How does a small protein hold on to a surface where greasy side chains lie among charged ones? This site on an OmpA family protein from Sphingomonas poses that problem across strands, helices and loops. Covering a nonpolar group is generally favorable, but a polar group stripped of its water needs a new partner.

The target's sequence is: MAADLATAQPPIDMLFFDWGRTELRPETLPLLDAVAARWTSEGGRLAIDGYSDRSGSAATNRRITVRRLSGITAALVARGVPRTSIIPRPHGEQDAPVPTEDGVREVQNRRVELRLTP

The starting design, an 83-residue minibinder, is: MSKAEELIRKYNRYFELIFRYLPGISGSRPTNGPPLSEEEKEEVKKFLKDKRERKLMVENYRKQSEELAEHLEEIFKKYEEAQ

Computed backbone of the complex, before any changes:
Amino acid sequence: MAADLATAQPPIDMLFFDWGRTELRPETLPLLDAVAARWTSEGGRLAIDGYSDRSGSAATNRRITVRRLSGITAALVARGVPRTSIIPRPHGEQDAPVPTEDGVREVQNRRVELRLTP
Amino acid sequence: MSKAEELIRKYNRYFELIFRYLPGISGSRPTNGPPLSEEEKEEVKKFLKDKRERKLMVENYRKQSEELAEHLEEIFKKYEEAQ
Repeated sequence: MAADLATAQPPIDMLFFDWGRTELRPETLPLLDAVAARWTSEGGRLAIDGYSDRSGSAATNRRITVRRLSGITAALVARGVPRTSIIPRPHGEQDAPVPTEDGVREVQNRRVELRLTP
Repeated sequence: MSKAEELIRKYNRYFELIFRYLPGISGSRPTNGPPLSEEEKEEVKKFLKDKRERKLMVENYRKQSEELAEHLEEIFKKYEEAQ
């Protein structure tokens, strides 16, 4: 049974990245403040699903995705979310929101989706 | 909660609805998303007619990614040309 209620729900926030970048921009840190505050209020688990486009190899795209999730996890931990409440899911180029051909840059796919589940 | 959080959630919602509504323009649509309800279609149409709101949405995403902001600007330009 492959249906995951966390991925069927709208994300509470989405973060996007420019091509090849894994660092969080300082301007995006208030988004993580808001996500952490919501976790503090509601509890539960924070699923963070990372995607890339298909412009690199599958191995490289997965590695980039892991690095992006690592940065977001660290930022949420710094804001008081326990590491054990954060569930990183590095999809790489798999299951991307926008289907593309191999090799295609697609900024909409360079994202991390954050979901809070009970 | 805060006004900033409310705006982020608003634009994230419209981001999802717009790309489900305008699949031919962006070449993108979530493969697993259901069709928009009639209420959702009307909501998106109202948003797309509001040039001020589109501009604010673009600037919201520019904080994260210049490339995404430029992508949205191009999508809205193509939408205007198709009207």

All structures and binding outcomes here come from computation, and none has been measured. Each step edits the binder, starting from the best design so far, and is judged against that design.

## Step 1: Position 62

What does Arg62Val do in helix 3? The design ranks about the same, and the edit is not kept. The binder's Arg62 hydrogen-bonds through its backbone to target Arg25, which valine only grazes. Binder Gln64 and Glu66 pick up a backbone hydrogen bond and a salt bridge to that arginine, which may compensate.

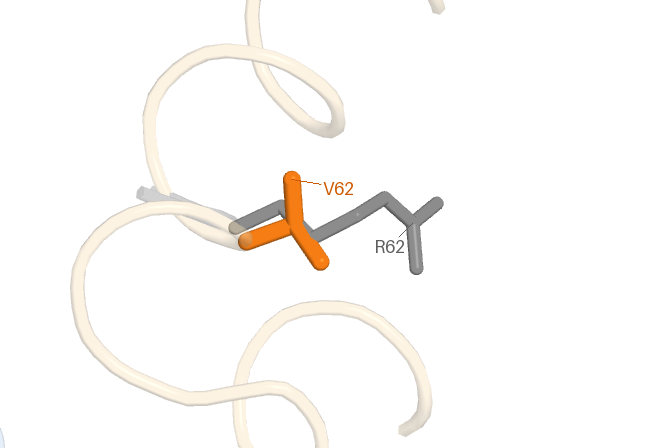
Arg62Val, with the old side chain gray and the new one orange; target residues, blue in close-ups, are too distant to appear here. Dashes in these pictures mark polar contacts in a single prediction; a bond that most other predictions lack is treated as absent in the text.

## Step 2: Positions 12 and 65

How do Asn12Asp in helix 1 and Ser65Ala in the loop before helix 4 fare together? The pair is predicted to bind far worse and is dropped. Originally, Asn12 hydrogen-bonds to target Asp13, and Ser65 to target Asp18. The variant cannot be placed reliably, but putting an acid beside an acid and removing a bonding hydroxyl are both plausible costs.

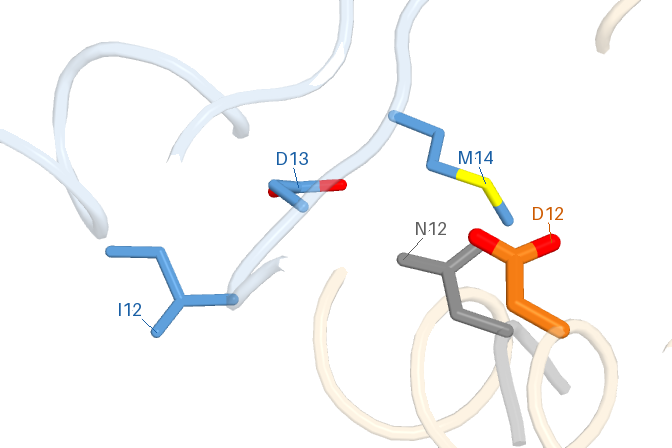
Asn12Asp, overlaid on the earlier pose, with target Ile12, Asp13 and Met14.

## Step 3: Positions 15 and 67

What follows from Phe15Gly in helix 1 with Glu67Arg in helix 4? The design ranks lower and is set aside. Phe15 lies against target Met14, Phe16 and Gln108, while Glu67 forms a salt bridge with target Arg110. Without a dependable new pose, the cause is an inference: glycine gives up the ring's packing, and arginine would face a like charge.

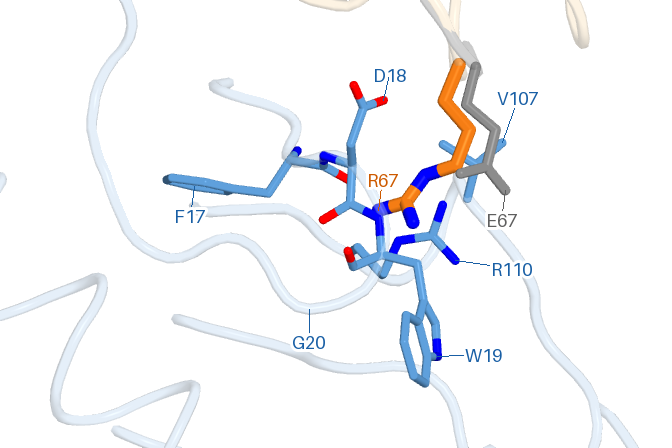
Glu67Arg, overlaid on the earlier pose, near target Asp18, Trp19, Val107 and Arg110.

## Step 4: Position 16

What happens when Glu16Ala shortens a side chain in helix 1? It is predicted to improve binding and is carried forward. The glutamate touches target Met14 and pairs with target Arg111, but also sits near target Glu113. Alanine makes no lasting contact. Relief from repulsion, along with alanine's preference for helices, may outweigh the lost salt bridge.

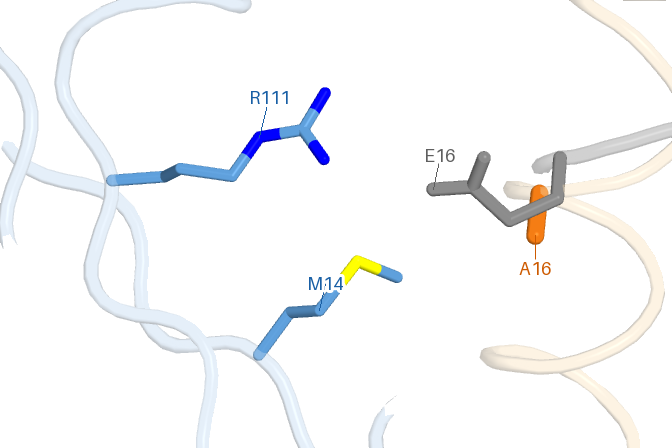
Glu16Ala beside target Met14 and Arg111.

## Step 5: Positions 65 and 68

Where do Ser65Lys in the loop and Leu68Phe in helix 4 leave the design? It is far inferior by the score, so neither stays. Both original residues rest on target Phe16, with the serine also bonding to target Asp18 and the leucine touching target Val107. Larger side chains may crowd this area, though the predicted arrangement is too uncertain to show it.

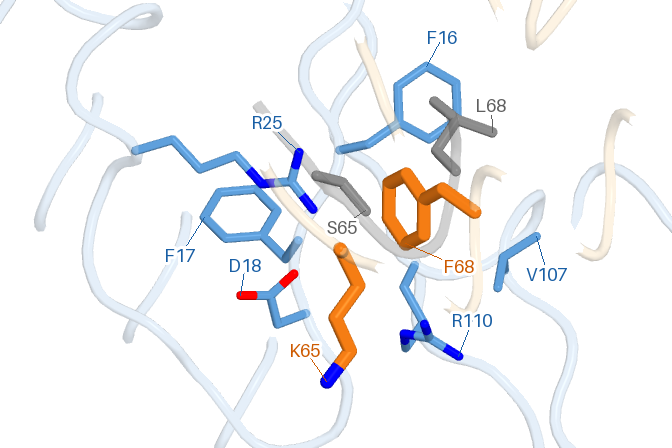
Leu68Phe and Ser65Lys near target Phe16, Asp18, Arg25 and Val107.

## Step 6: Positions 9 and 15

Do Arg9Glu and Phe15Ile, both in helix 1, shift the prediction? The ranking is essentially unchanged, and the pair is left behind. Glu9 removes a positive charge near target Arg38 but scarcely reaches that residue. Ile15 still meets target Phe16, while losing the ring's contacts with target Met14 and Gln108. A gain and a loss may cancel, or both edits may matter little.

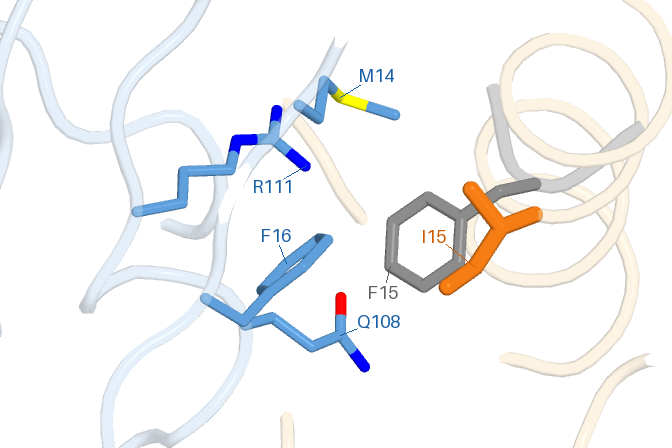
Phe15Ile with target Met14, Phe16, Gln108 and Arg111.

## Step 7: Positions 19 and 65

What comes of Phe19Leu in helix 1 together with Ser65Phe in the loop? They are predicted to impair binding severely and are discarded. Before the edits, Phe19 leans on target Gln108 and Ser65 bonds to target Asp18. No trustworthy pose emerges afterward. A bulky ring cannot supply serine's hydrogen bond, but the leucine may share the blame.

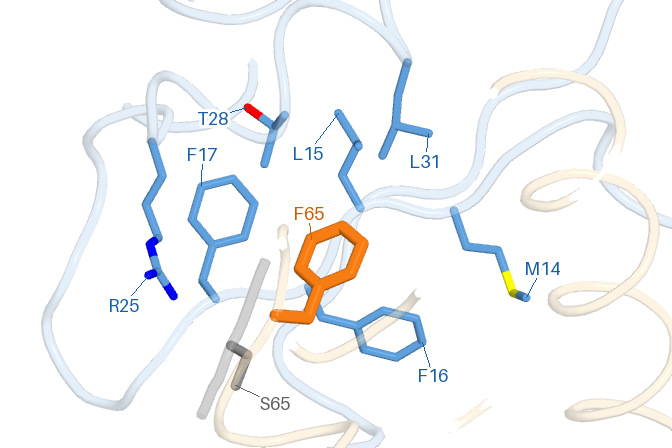
Ser65Phe, overlaid on the earlier pose, among target Leu15, Phe16, Phe17 and Arg25.

## Step 8: Positions 8 and 32

How does the design respond to Ile8Ser in helix 1 and Asn32Arg in the following loop? It ranks higher and becomes the best design so far. Position 8 trades nonpolar contact with target Leu31 for a hydrogen bond to target Asp13. Where Asn32 only brushes target Pro97, Arg32 lies along target Pro97 and Pro99, bonds to the backbone of target Ala96, and makes a main-chain hydrogen bond with Pro97.

Arginine's long stem and polar tip seem suited to a proline-rich loop with available backbone oxygens. Either edit could account for the gain, which comes even as binder His71 loses touch with target Gln108.

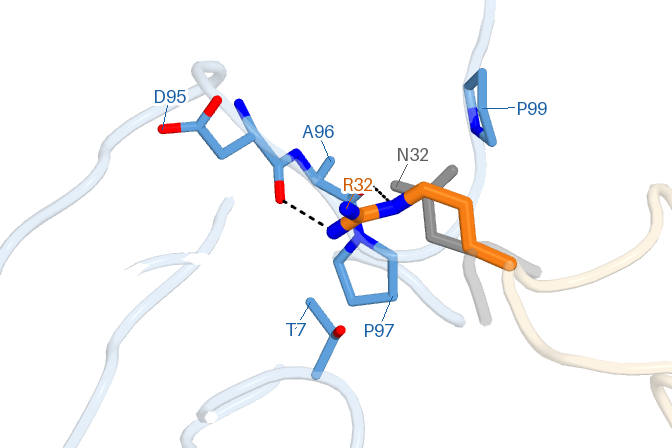
Asn32Arg beside target Asp95, Ala96, Pro97 and Pro99.

## Step 9: Positions 60 and 71

What is the effect of Asn60Phe in helix 3 with His71Tyr in helix 4? The result is predicted to bind far better, and both edits are kept. Asn60 has no stable partner, whereas Phe60 covers target Leu31, the residue that binder Ile8 used to touch. His71 reaches only target Val107; tyrosine keeps that contact and adds packing and a hydrogen bond with target Gln108.

A nonpolar ring suits an exposed leucine, and a ring with a hydroxyl suits a valine next to a glutamine. Both may contribute, though their shares cannot be separated.

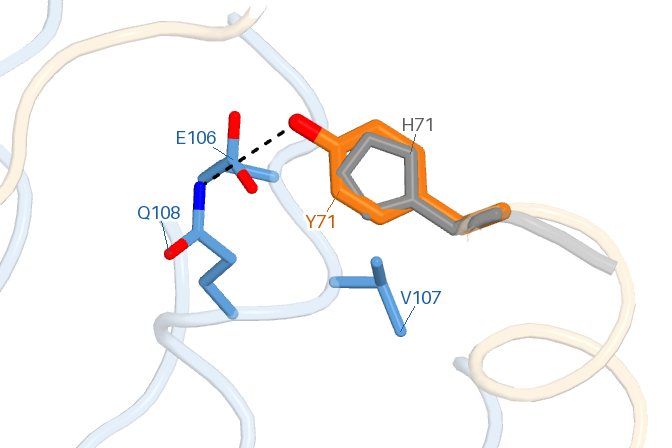
His71Tyr with target Glu106, Val107 and Gln108.

## Step 10: Positions 63 and 66

What do Lys63Met in helix 3 and Glu66Pro in helix 4 bring? The design is about level by the score, and neither is adopted. Methionine preserves lysine's contacts with target Arg25 and Glu27 and also reaches target Leu31. Proline rests against Arg25 but, lacking an amide hydrogen, gives up the backbone bond to target Asp18.

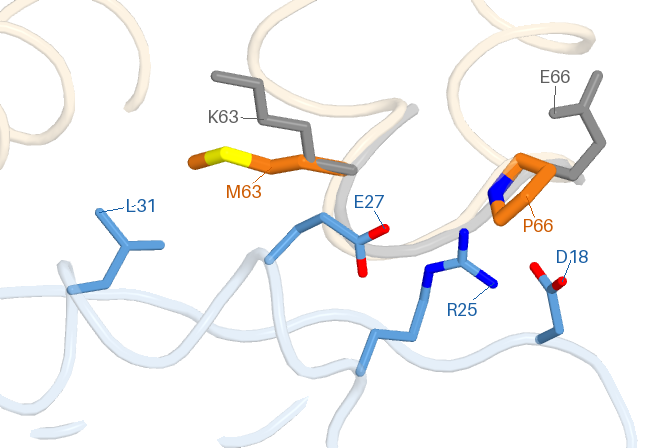
Lys63Met and Glu66Pro with target Asp18, Arg25, Glu27 and Leu31.

## Step 11: Position 63

And how does Lys63Met do alone? Predicted binding is much the same, so lysine stays. Methionine again adds target Leu31 to the existing contacts. Since binder Phe60 already covers that leucine, there may be little left to gain there.

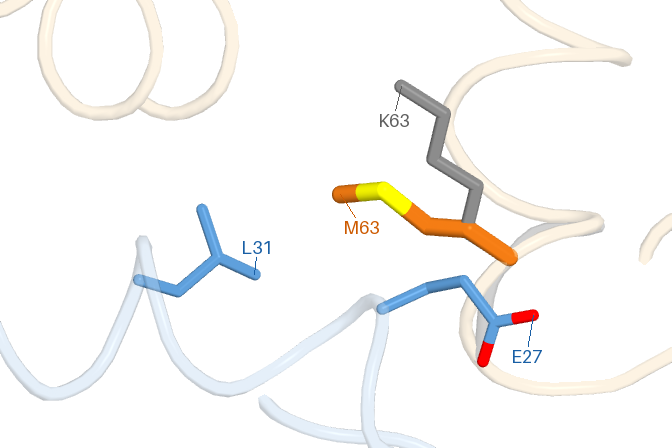
Lys63Met beside target Glu27 and Leu31.

## Step 12: Positions 61 and 68

How does Tyr61Ile in helix 3 combine with Leu68Tyr in helix 4? The pair ranks far lower and is rejected. Both positions still touch target Phe16, and Tyr68 keeps target Val107 while adding Gln108. Elsewhere, however, binder Phe15 parts from target Phe16, and binder Arg32 loses its bond to target Ala96. Changing the shapes around Phe16 may disturb how the whole binder sits.

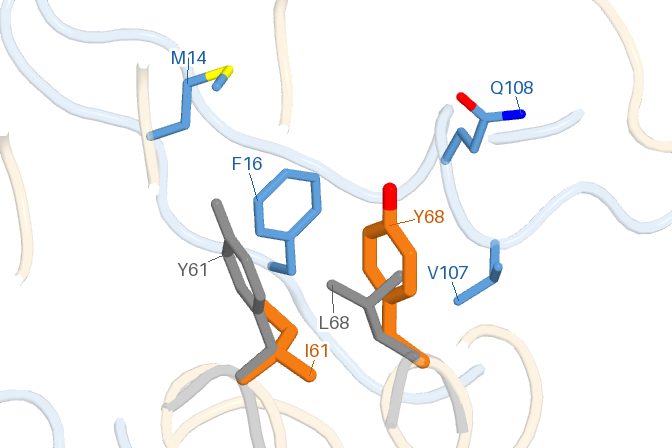
Leu68Tyr and Tyr61Ile with target Met14, Phe16, Val107 and Gln108.

## Step 13: Position 67

What happens when Glu67Ala shortens a side chain in helix 4? It is predicted to impair binding, and glutamate remains. Alanine keeps the backbone bond to target Asp18 and removes the like charge beside it, but loses packing there and the salt bridge to target Arg110. Unlike the glutamate removed from position 16, this one appears to earn more from its contacts than it pays in repulsion.

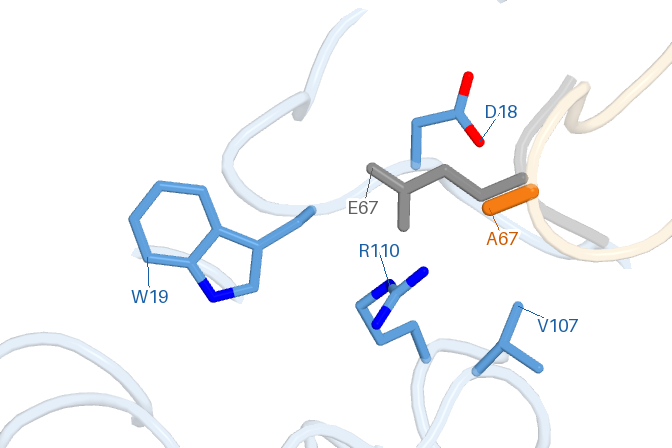
Glu67Ala with target Asp18, Trp19, Val107 and Arg110.

## Step 14: Positions 23 and 63

What if Pro23Ala in helix 1 accompanies Lys63Met? The ranking hardly moves, and neither edit is retained. Position 23 has no persistent target contact with either side chain. Met63 touches target Leu31, this time without lysine's contacts to target Arg25 and Glu27, which suggests that those are dispensable here.

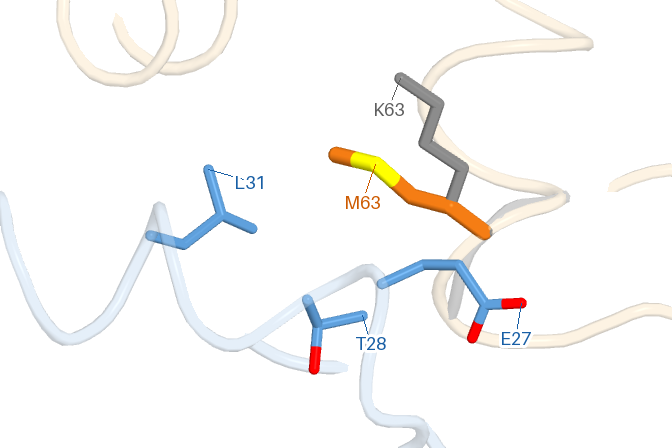
Lys63Met near target Glu27, Thr28 and Leu31.

## Step 15: Positions 23 and 66

How does Pro23Ala fare with Glu66Pro instead? This version is predicted to bind about equally well, leaving the best design so far in place. Ala23 finds no steady partner, and Pro66 again exchanges a backbone bond to target Asp18 for contact with target Arg25. The trade appears roughly even.

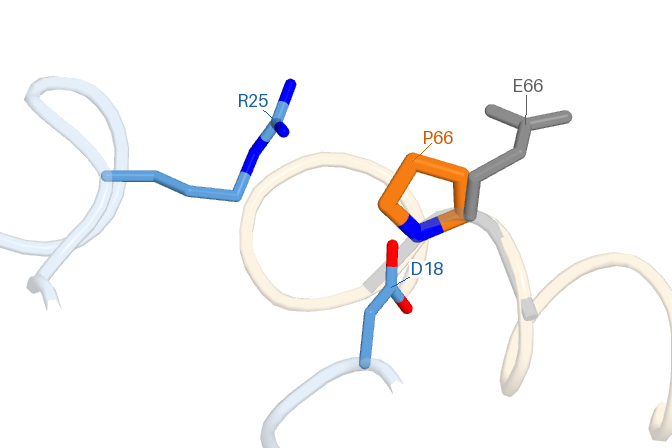
Glu66Pro beside target Asp18 and Arg25.

## Step 16: Position 15

What does Phe15Leu do in helix 1? The design is inferior by the score, so phenylalanine stays. The ring spans target Met14 and Phe16, while leucine reaches only Phe16. Reduced coverage of this nonpolar strand is a plausible cause, though an incomplete one: isoleucine also loses Met14 in step 6 with no net cost, in an earlier design and alongside Arg9Glu.

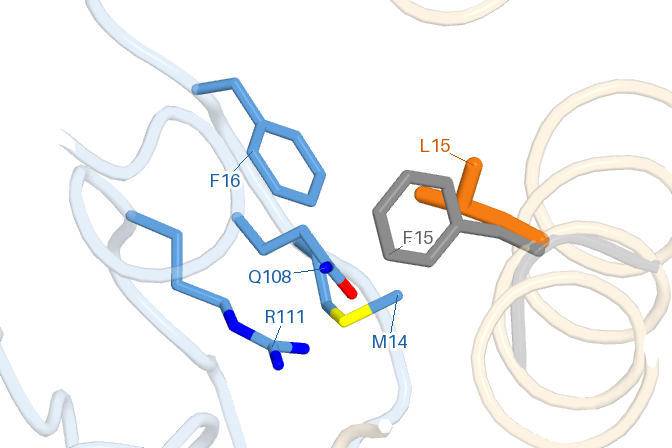
Phe15Leu with target Met14, Phe16, Gln108 and Arg111.

## Step 17: Positions 19 and 63

Where do Phe19Leu in helix 1 and Lys63His in helix 3 take the design? It is predicted to bind worse, and both are dropped. Leu19 still meets target Gln108, and His63 preserves the backbone bond to target Arg25 and the contact with target Glu27. With the same partners before and after, the contacts do not explain the decline.

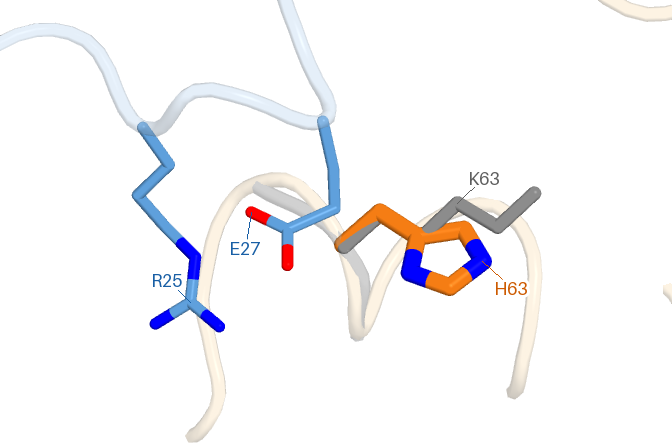
Lys63His beside target Arg25 and Glu27.

## Step 18: Positions 30 and 64

What results from Pro30Lys in the loop after helix 1 and Gln64Leu in helix 3? The design ranks much lower and is not carried forward. Leucine keeps glutamine's contacts with target Leu15 and Thr28 and adds Leu31, but its side chain cannot hydrogen-bond to the backbone of target Phe16. Lys30 loses proline's faint contact with target Val98 and Pro99, and nearby binder Arg29 and Arg32 lose backbone bonds to the target. An unsatisfied backbone group, a loosened loop or both could be responsible.

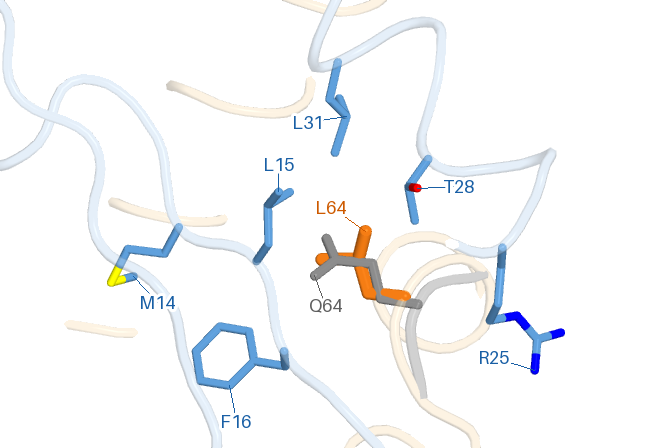
Gln64Leu among target Leu15, Phe16, Thr28 and Leu31.

## Step 19: Positions 63 and 65

How do Lys63Leu in helix 3 and Ser65Thr in the adjoining loop perform? They are predicted to impair binding and are not kept. Leu63 touches target Glu27 but loses the backbone bond to target Arg25. Thr65 keeps the hydrogen bond to target Asp18 and contact with target Phe16, while its other packing moves from target Phe17 to Asp18. Because step 14 loses the Arg25 bond without penalty, threonine's extra methyl is a suspect, though it is never tested alone.

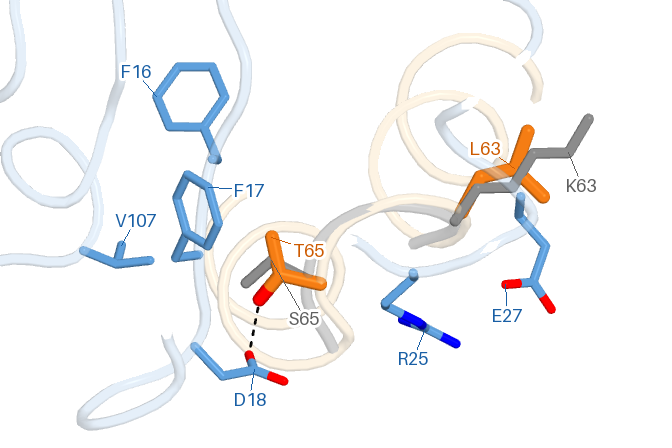
Ser65Thr and Lys63Leu with target Phe16, Phe17, Asp18, Arg25 and Glu27.

## What the predictions favor

The best design overall comes from step 9. It carries Ile8Ser, Glu16Ala, Asn32Arg, Asn60Phe and His71Tyr, has a confidently modelled interface, and is predicted to bind far better than the start.

Its sequence is: MSKAEELSRKYNRYFALIFRYLPGISGSRPTRGPPLSEEEKEEVKKFLKDKRERKLMVEFYRKQSEELAEYLEEIFKKYEEAQ

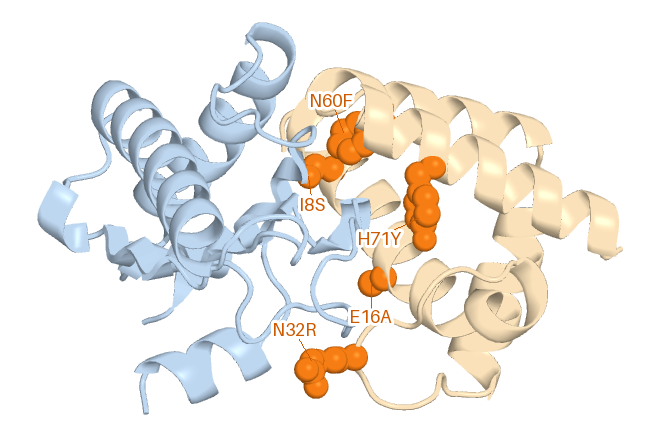
The whole final complex, with the target pale blue, the binder pale orange and side chains that differ from the start shown as orange spheres.

The predictions favor closely fitted cover for the target's Met14 and Phe16, supplied by binder Phe15, with Tyr61 and Leu68 also closing around Phe16. Farther out, the preferred binder has a nonpolar ring at 60 for target Leu31 and a hydrogen-bonding ring at 71 for target Val107 and Gln108. It also has a small hydroxyl side chain at 8 for target Asp13 and arginine at 32 for the target's proline-rich loop. These four arrive in pairs, so their individual worth is uncertain.

Among the binder's polar residues, an acid at 67 facing target Arg110 has direct support, as does alanine in place of the acid at 16, near target Glu113. Paired edits suggest keeping Asn12 for target Asp13, Gln64 for the backbone of target Phe16, and the small Ser65 for target Asp18. Binder positions 23, 62 and 66 tolerate the replacements tried, and 63 accepts methionine, all without predicted benefit.

The changes to avoid, on these predictions, are leucine in place of the ring at 15 and loss of the acid at 67. With less certainty, the same goes for replacing Ser65 or Phe19, putting an aromatic ring at 68, and trading the hydrogen bond of Gln64 for more nonpolar contact.